Nanobody design against bacterial ribosomal protein uL29

The target is uL29, a small protein of the large subunit of the bacterial ribosome. The binder is a nanobody (VHH) of 114 residues, numbered sequentially along the chain rather than by an antibody scheme.

Target sequence: MELKELRNMNPGELTEREAFLKKELFDLRQQGRLGQVEKPSRFKAIKKEIAQILTIVNERKKDHGQKS

Starting nanobody: QVQLVESGGGLVQAEGSLRLSCLVSGDTRRMHMMGWYRQAPGKQREFVARITRSGRTGYADSVRGRFTISKDNSKKTLYLQMGSLQPEDTAVYYCRLEGVESYWGQGTQVTVSS

The site is mostly helical. It includes the target's acidic Glu5, Glu13, Glu16 and Glu24, basic Arg17 and Arg42, and hydrophobic Phe20 and Ile46, along with Asn8, Gly12 and the loop residues Met1, Met9 and Asn10. All structures here are computed, and every effect comes from comparing predicted interfaces, with nothing measured. Each variant is built on and compared with the reference, meaning the best design up to that point, which at first is the starting nanobody. Swaps always refer to nanobody residues.

With R50S, in CDR2, predicted affinity decreases. Arg50 forms a salt bridge with target Glu13, rests against that residue and Met9, and hydrogen bonds to the backbone of Asn8. Ser50 manages only a hydrogen bond to Glu13, which suggests that the length and charge of arginine are useful here. The swap is dropped.

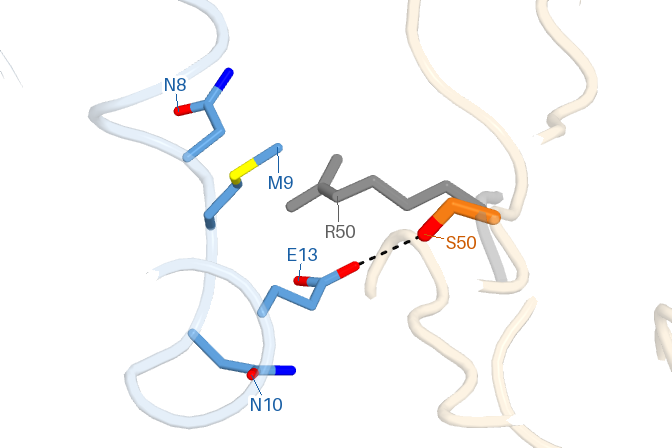
R50S beside target Asn8, Met9 and Glu13, with the old side chain in gray, the new one in orange and the target's residues in blue. Only one of the repeated predictions is pictured each time, with dashes for its possible hydrogen bonds; a bond that most other predictions lack is treated as absent in the text.

G99P, in CDR3, lowers predicted affinity and is not kept. Pro99 retains the backbone hydrogen bond that glycine makes to target Arg17. However, nanobody Glu98, while gaining a backbone bond to Arg17, ends up near the like charge of target Glu5, and CDR2 loses backbone bonds to target Asn10 and Glu13. The rigid ring may shift how the nanobody sits.

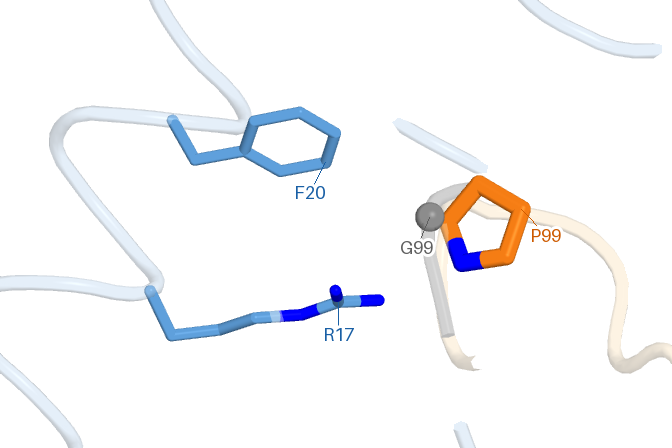
G99P with target Arg17 and Phe20.

Pairing R53S in CDR2 with V100I in CDR3 leaves predicted affinity about the same. Arg53 only grazes target Glu16, whereas Ser53 hydrogen bonds to it. Ile100 lies against target Phe20, Glu24 and Ile46 just as valine does, and nanobody Arg50 loses its packing against target Glu13. The reference stands.

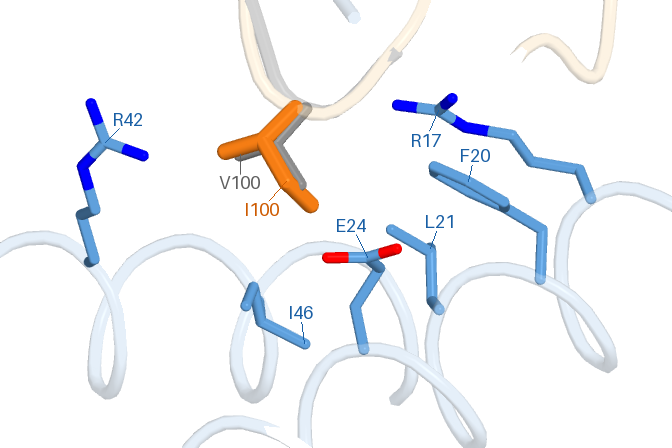
V100I among target Phe20, Glu24 and Ile46.

Predicted affinity decreases when R30I in CDR1 is combined with G58K in CDR2. Arg30's salt bridge to target Glu24 gives way to a faint contact between Ile30 and target Phe20. Lys58 bonds to the backbone of target Asn8, replacing glycine's backbone bond to Glu13, while nanobody Arg50 loses its own bond to Asn8 and its packing on Met9 and Glu13. Either swap could be responsible, and both are dropped.

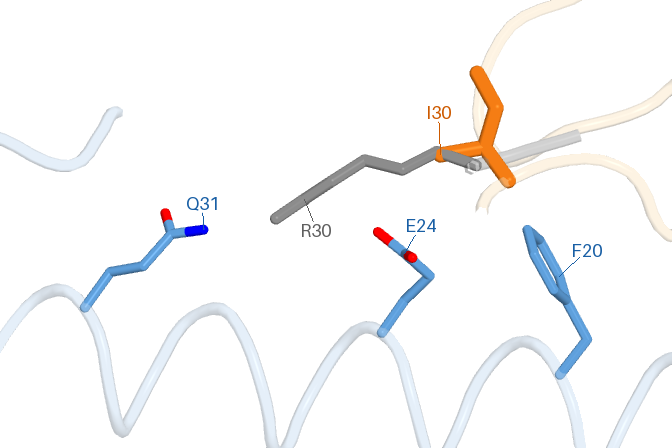
R30I near target Phe20 and Glu24.

R30M together with R56D, in CDR2, also decreases predicted affinity. Met30 makes no lasting contact, so the bridge to target Glu24 is gone. Asp56 still sits against target Gly12 but cannot replace arginine's salt bridge to Glu16, and nanobody Glu98 loses its bridge to target Arg17. Removing positive charge and adding negative charge probably suits this acidic surface poorly, and neither swap is kept.

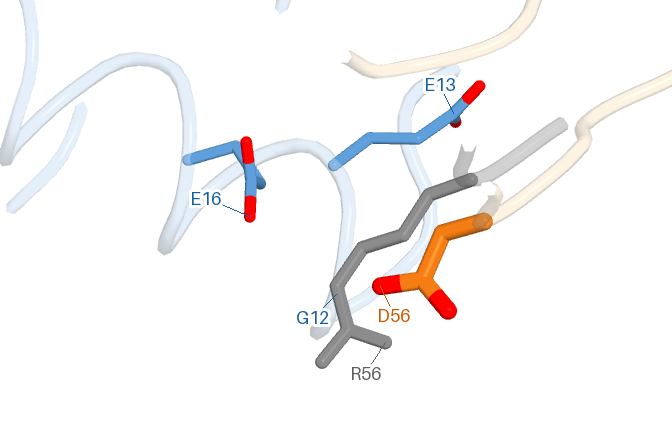
R56D facing target Gly12, Glu13 and Glu16.

S54T, in CDR2, has no clear effect on predicted affinity. Ser54 hydrogen bonds to target Glu16 through both its side chain and its backbone. Thr54 keeps the side-chain bond and trades the backbone bond for packing against the same glutamate, apparently an even exchange. The reference keeps serine.

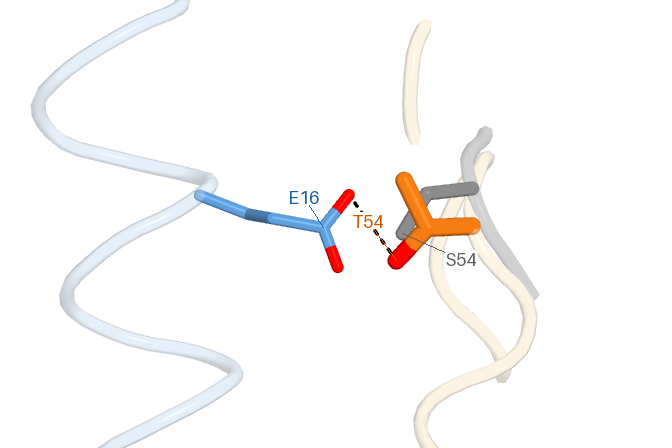
S54T next to target Glu16.

R50E brings a large decrease in predicted affinity and is discarded. The complex can no longer be modelled with confidence, so there are no new contacts to read. A likely cause is that the swap puts a negative charge where arginine pairs with target Glu13, turning attraction into repulsion.

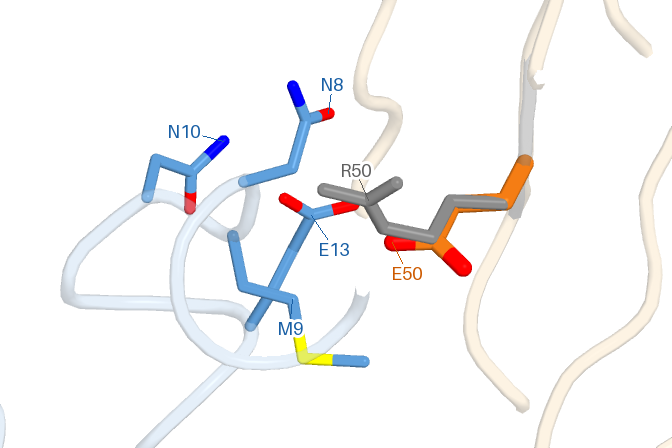
R50E laid onto the reference's pose, with target Asn8, Met9 and Glu13.

With R56K and G99S, predicted affinity is essentially unchanged. Lys56 preserves arginine's contact with target Gly12 and its salt bridge to Glu16, and also leans on that glutamate. Ser99 keeps the backbone bond to target Arg17. The existing contacts seem to accommodate both swaps, but neither is carried forward.

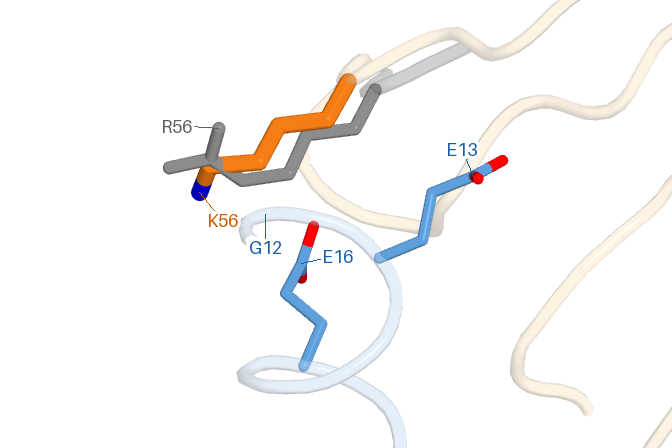
R56K with target Gly12 and Glu16.

G58Q leaves predicted affinity roughly level, so the reference stays. Glycine's backbone bond to target Glu13 disappears, and Gln58 only brushes target Asn8, Asn10 and Glu13. Neighbouring nanobody Thr57 also loses its backbone bond to Asn10. The contacts do not explain why these losses cost so little.

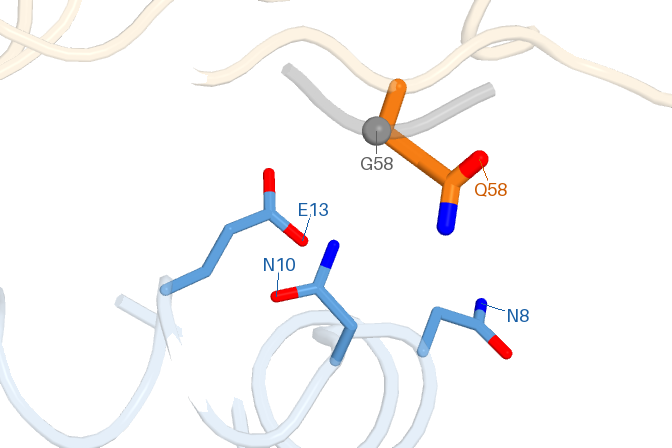
G58Q near target Asn8, Asn10 and Glu13.

Combining R56Y with V100L increases predicted affinity. Tyr56 gives up the salt bridge to target Glu16 but stays against Gly12, where the lack of a side chain may leave room for a flat ring. Leu100 keeps valine's contacts with target Phe20, Glu24 and Ile46 and extends to Arg42. Elsewhere, nanobody Arg53 gains a backbone bond to target Glu16, while Arg50 loses its bond to Asn8 and its packing on Glu13. Better nonpolar packing is a plausible reason, though the credit cannot be split. This variant becomes the reference.

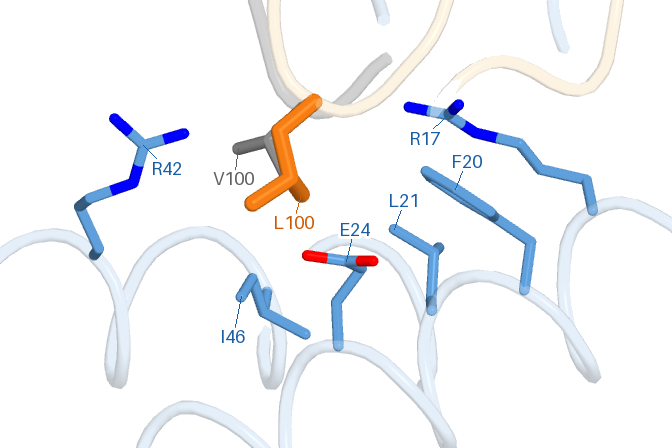
V100L among target Phe20, Glu24, Arg42 and Ile46.

Predicted affinity decreases sharply with R50I and T52K, both in CDR2, and no reliable binding pose emerges. In the reference, Arg50 bridges to target Glu13 and touches Met9, while Thr52 fits against Glu13 and Glu16 and hydrogen bonds to the latter. Isoleucine cannot form the bridge, and lysine may be too long for threonine's place despite its complementary charge. Both swaps are dropped.

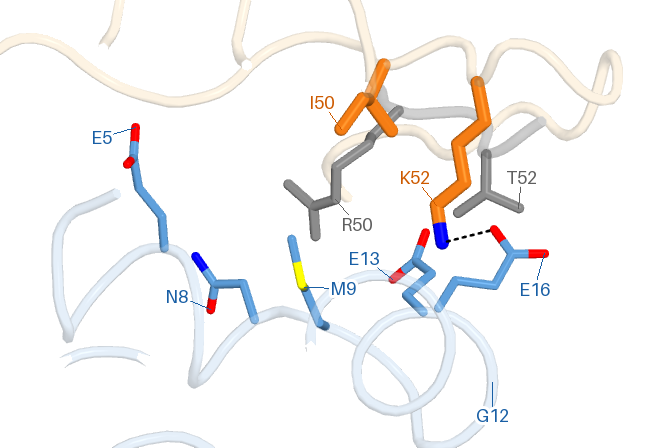
R50I and T52K with target Met9, Glu13 and Glu16.

T57E in CDR2 with L100S makes little difference to predicted affinity. Glu57 keeps the bond to target Asn10, which runs through the nanobody backbone and so needs no particular side chain. Ser100 replaces leucine's packing with a hydrogen bond to target Glu24 and a backbone bond to Arg42, while nanobody Glu101 loses its salt bridge to Arg42. Polar contacts may be making up for the lost packing. The reference keeps Thr57 and Leu100.

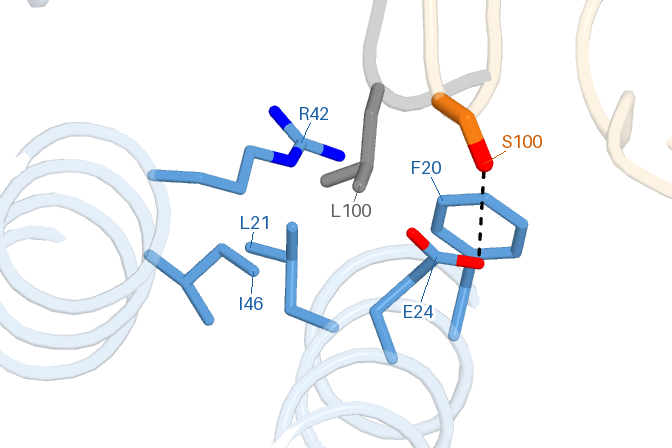
L100S with target Phe20, Glu24 and Arg42.

G58N on its own increases predicted affinity. In the current reference, Gly58 makes only glancing contact with target Asn10 and Glu13. Asn58 hydrogen bonds to the backbone of target Asn8 and to Glu13, and also rests against Glu13. Its short amide seems to fit a gap where the longer glutamine, tried on the starting design, found no firm partner. Asn58 joins Tyr56 and Leu100 in the new reference.

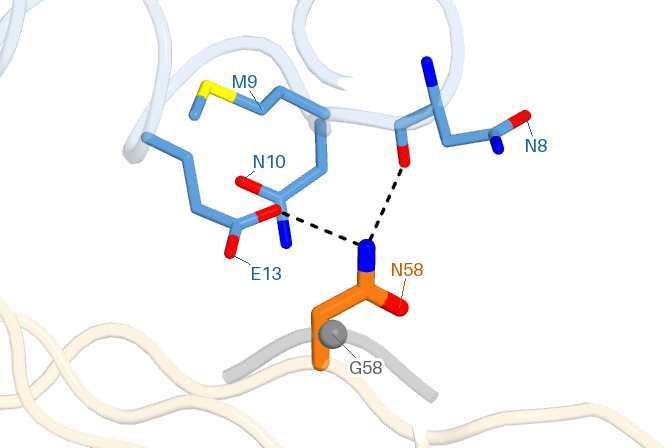
G58N between target Asn8 and Glu13.

M33K in CDR1 with Y56D causes a large decrease in predicted affinity, leaving no trustworthy model of the complex. In the reference, Met33 lies against target Met9 and Glu13, and Tyr56 covers Gly12. Lysine may bury a charge against Met9, and aspartate again brings negative charge near target Glu16. The two effects cannot be separated, and neither swap is kept.

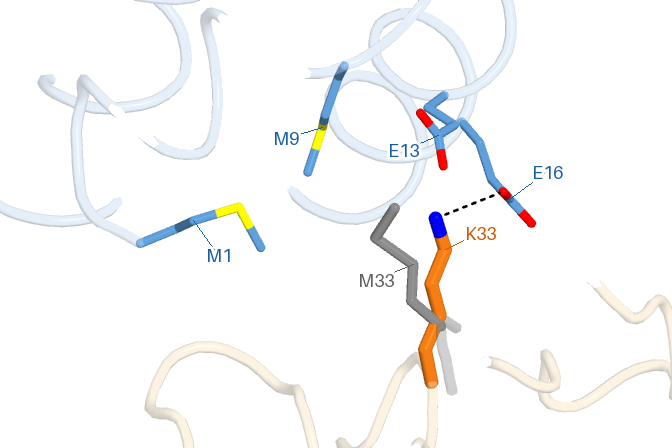
M33K with target Met1, Met9 and Glu13.

For R96S with L100P, both in CDR3, predicted affinity decreases. Ser96 has no stable contact to replace arginine's salt bridge with target Glu5, although nanobody Arg50 now bridges to that glutamate and framework Tyr37 presses against it. Pro100 touches only target Phe20, giving up Glu24, Arg42 and Ile46 without the hydrogen bonds that serine offers there. Either loss could matter, and the reference is retained.

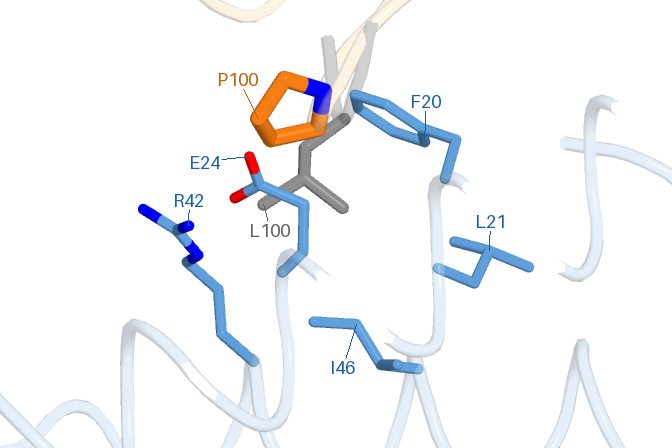
L100P with target Phe20, Glu24, Arg42 and Ile46.

H32D, in CDR1, leaves predicted affinity about where it was. His32 hydrogen bonds to target Arg17 and lies against Arg17 and Phe20. Asp32 keeps that packing and forms a salt bridge with Arg17, but it also sits close to the negative charge of target Glu16. The attraction and repulsion may cancel, and histidine stays.

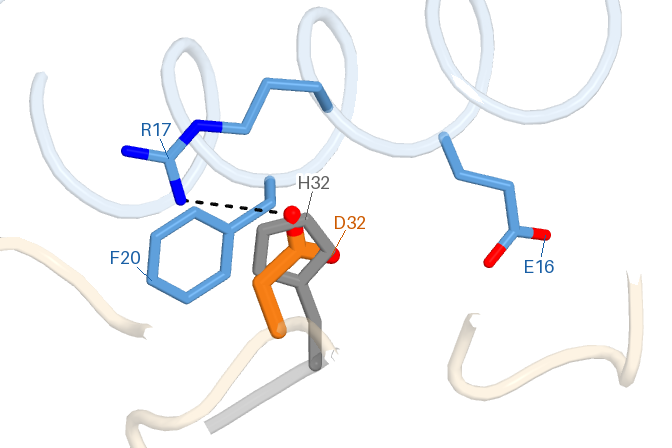
H32D among target Glu16, Arg17 and Phe20.

S54G with E98I, in CDR3, gives an increase in predicted affinity. Gly54 keeps the backbone bond to target Glu16 but lacks serine's side-chain bond. Ile98 makes only light contact with target Met1 and Arg17, where glutamate packs on the first and bridges to the second. These local losses do not explain the gain. Nanobody Arg50 does acquire a salt bridge to target Glu5, so removing a nearby negative charge may help, though neither swap is tested alone. Both enter the new reference.

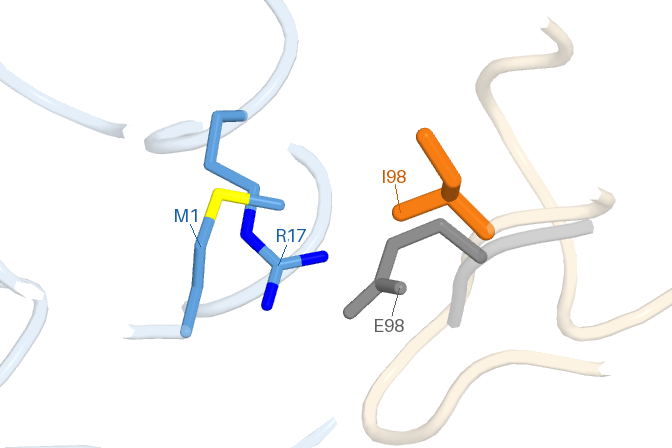
E98I near target Met1 and Arg17.

With R50I and R53M, predicted affinity decreases steeply. Arg50's salt bridges to target Glu5 and Glu13 are replaced by marginal contacts of Ile50 with Met1 and Glu13. Nanobody Asn58 also loses its hydrogen bond to target Glu13, and Thr52 its packing on Glu16. Met53, like the arginine it replaces, hardly reaches target Glu16, so position 50 is the likelier cause, in line with the other swaps there. The pair is dropped.

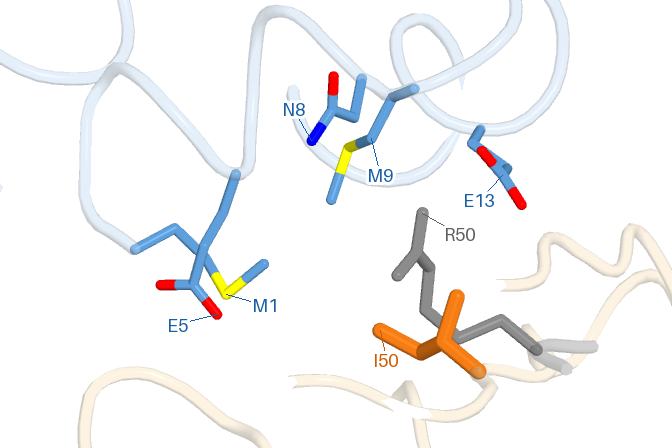
R50I with target Met1, Glu5 and Glu13.

H32Q and M34A, both in CDR1, produce no clear change in predicted affinity. Gln32 reproduces histidine's hydrogen bond to target Arg17 and its packing on Arg17 and Phe20, and position 34 has no consistent target contact as either methionine or alanine. Nanobody Arg50 loses its bridge to target Glu5, while Met33, Phe47 and Ile98 gain packing on target Arg17, Asn8 and Met1, respectively. The reference is unchanged.

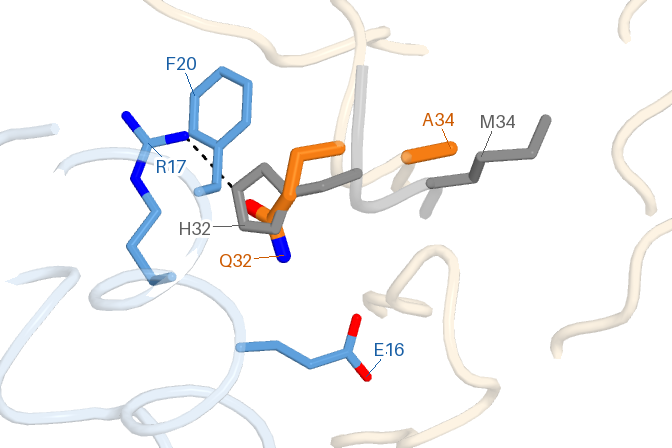
H32Q and M34A with target Glu16, Arg17 and Phe20.

The best design overall carries S54G, R56Y, G58N, E98I and V100L. Its predicted affinity is much higher than that of the starting nanobody, and its interface is modelled with confidence.

Final nanobody: QVQLVESGGGLVQAEGSLRLSCLVSGDTRRMHMMGWYRQAPGKQREFVARITRGGYTNYADSVRGRFTISKDNSKKTLYLQMGSLQPEDTAVYYCRLIGLESYWGQGTQVTVSS

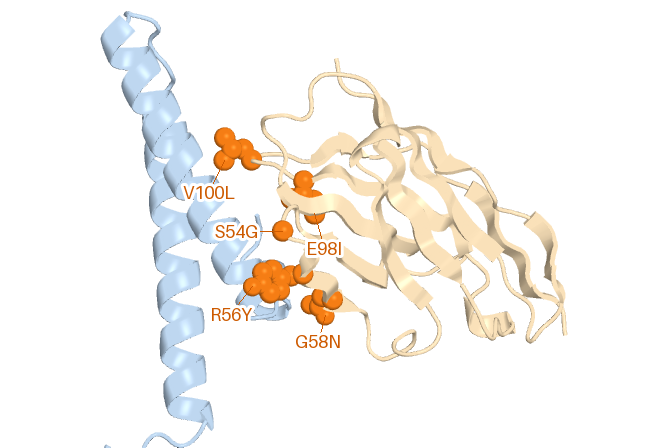
The whole final complex, with the target in pale blue, the nanobody in pale orange and the side chains that differ from the start as orange spheres.

Against this target, the predictions favor positive charge facing the acidic residues. The clearest case is nanobody Arg50, which pairs with target Glu5 and Glu13 in the final model and is never replaced without a decrease in predicted affinity. Arg30, bridging to target Glu24 and Asp27, and Arg96, bridging to Glu5, also look worth keeping, though they are changed only alongside other swaps. Around target Glu13 and Glu16, the predictions favor short polar side chains on the nanobody, namely Asn58 and Thr52, supported by backbone bonds from positions 54 and 57.

The favored packing comes from nanobody Met33 on target Met9, Tyr56 over Gly12, and Leu100 against Phe20 and Ile46, although serine at 100 is tolerated in the one pairing tried. Position 32 accepts histidine, glutamine or aspartate, each a polar partner for target Arg17, and position 98 does not appear to need its negative charge. The predictions argue against losing Arg50, especially to glutamate, and against proline at 99. With less certainty, because these occur only in pairs, they also argue against aspartate at 56, proline at 100 and lysine at 33, 52 or 58.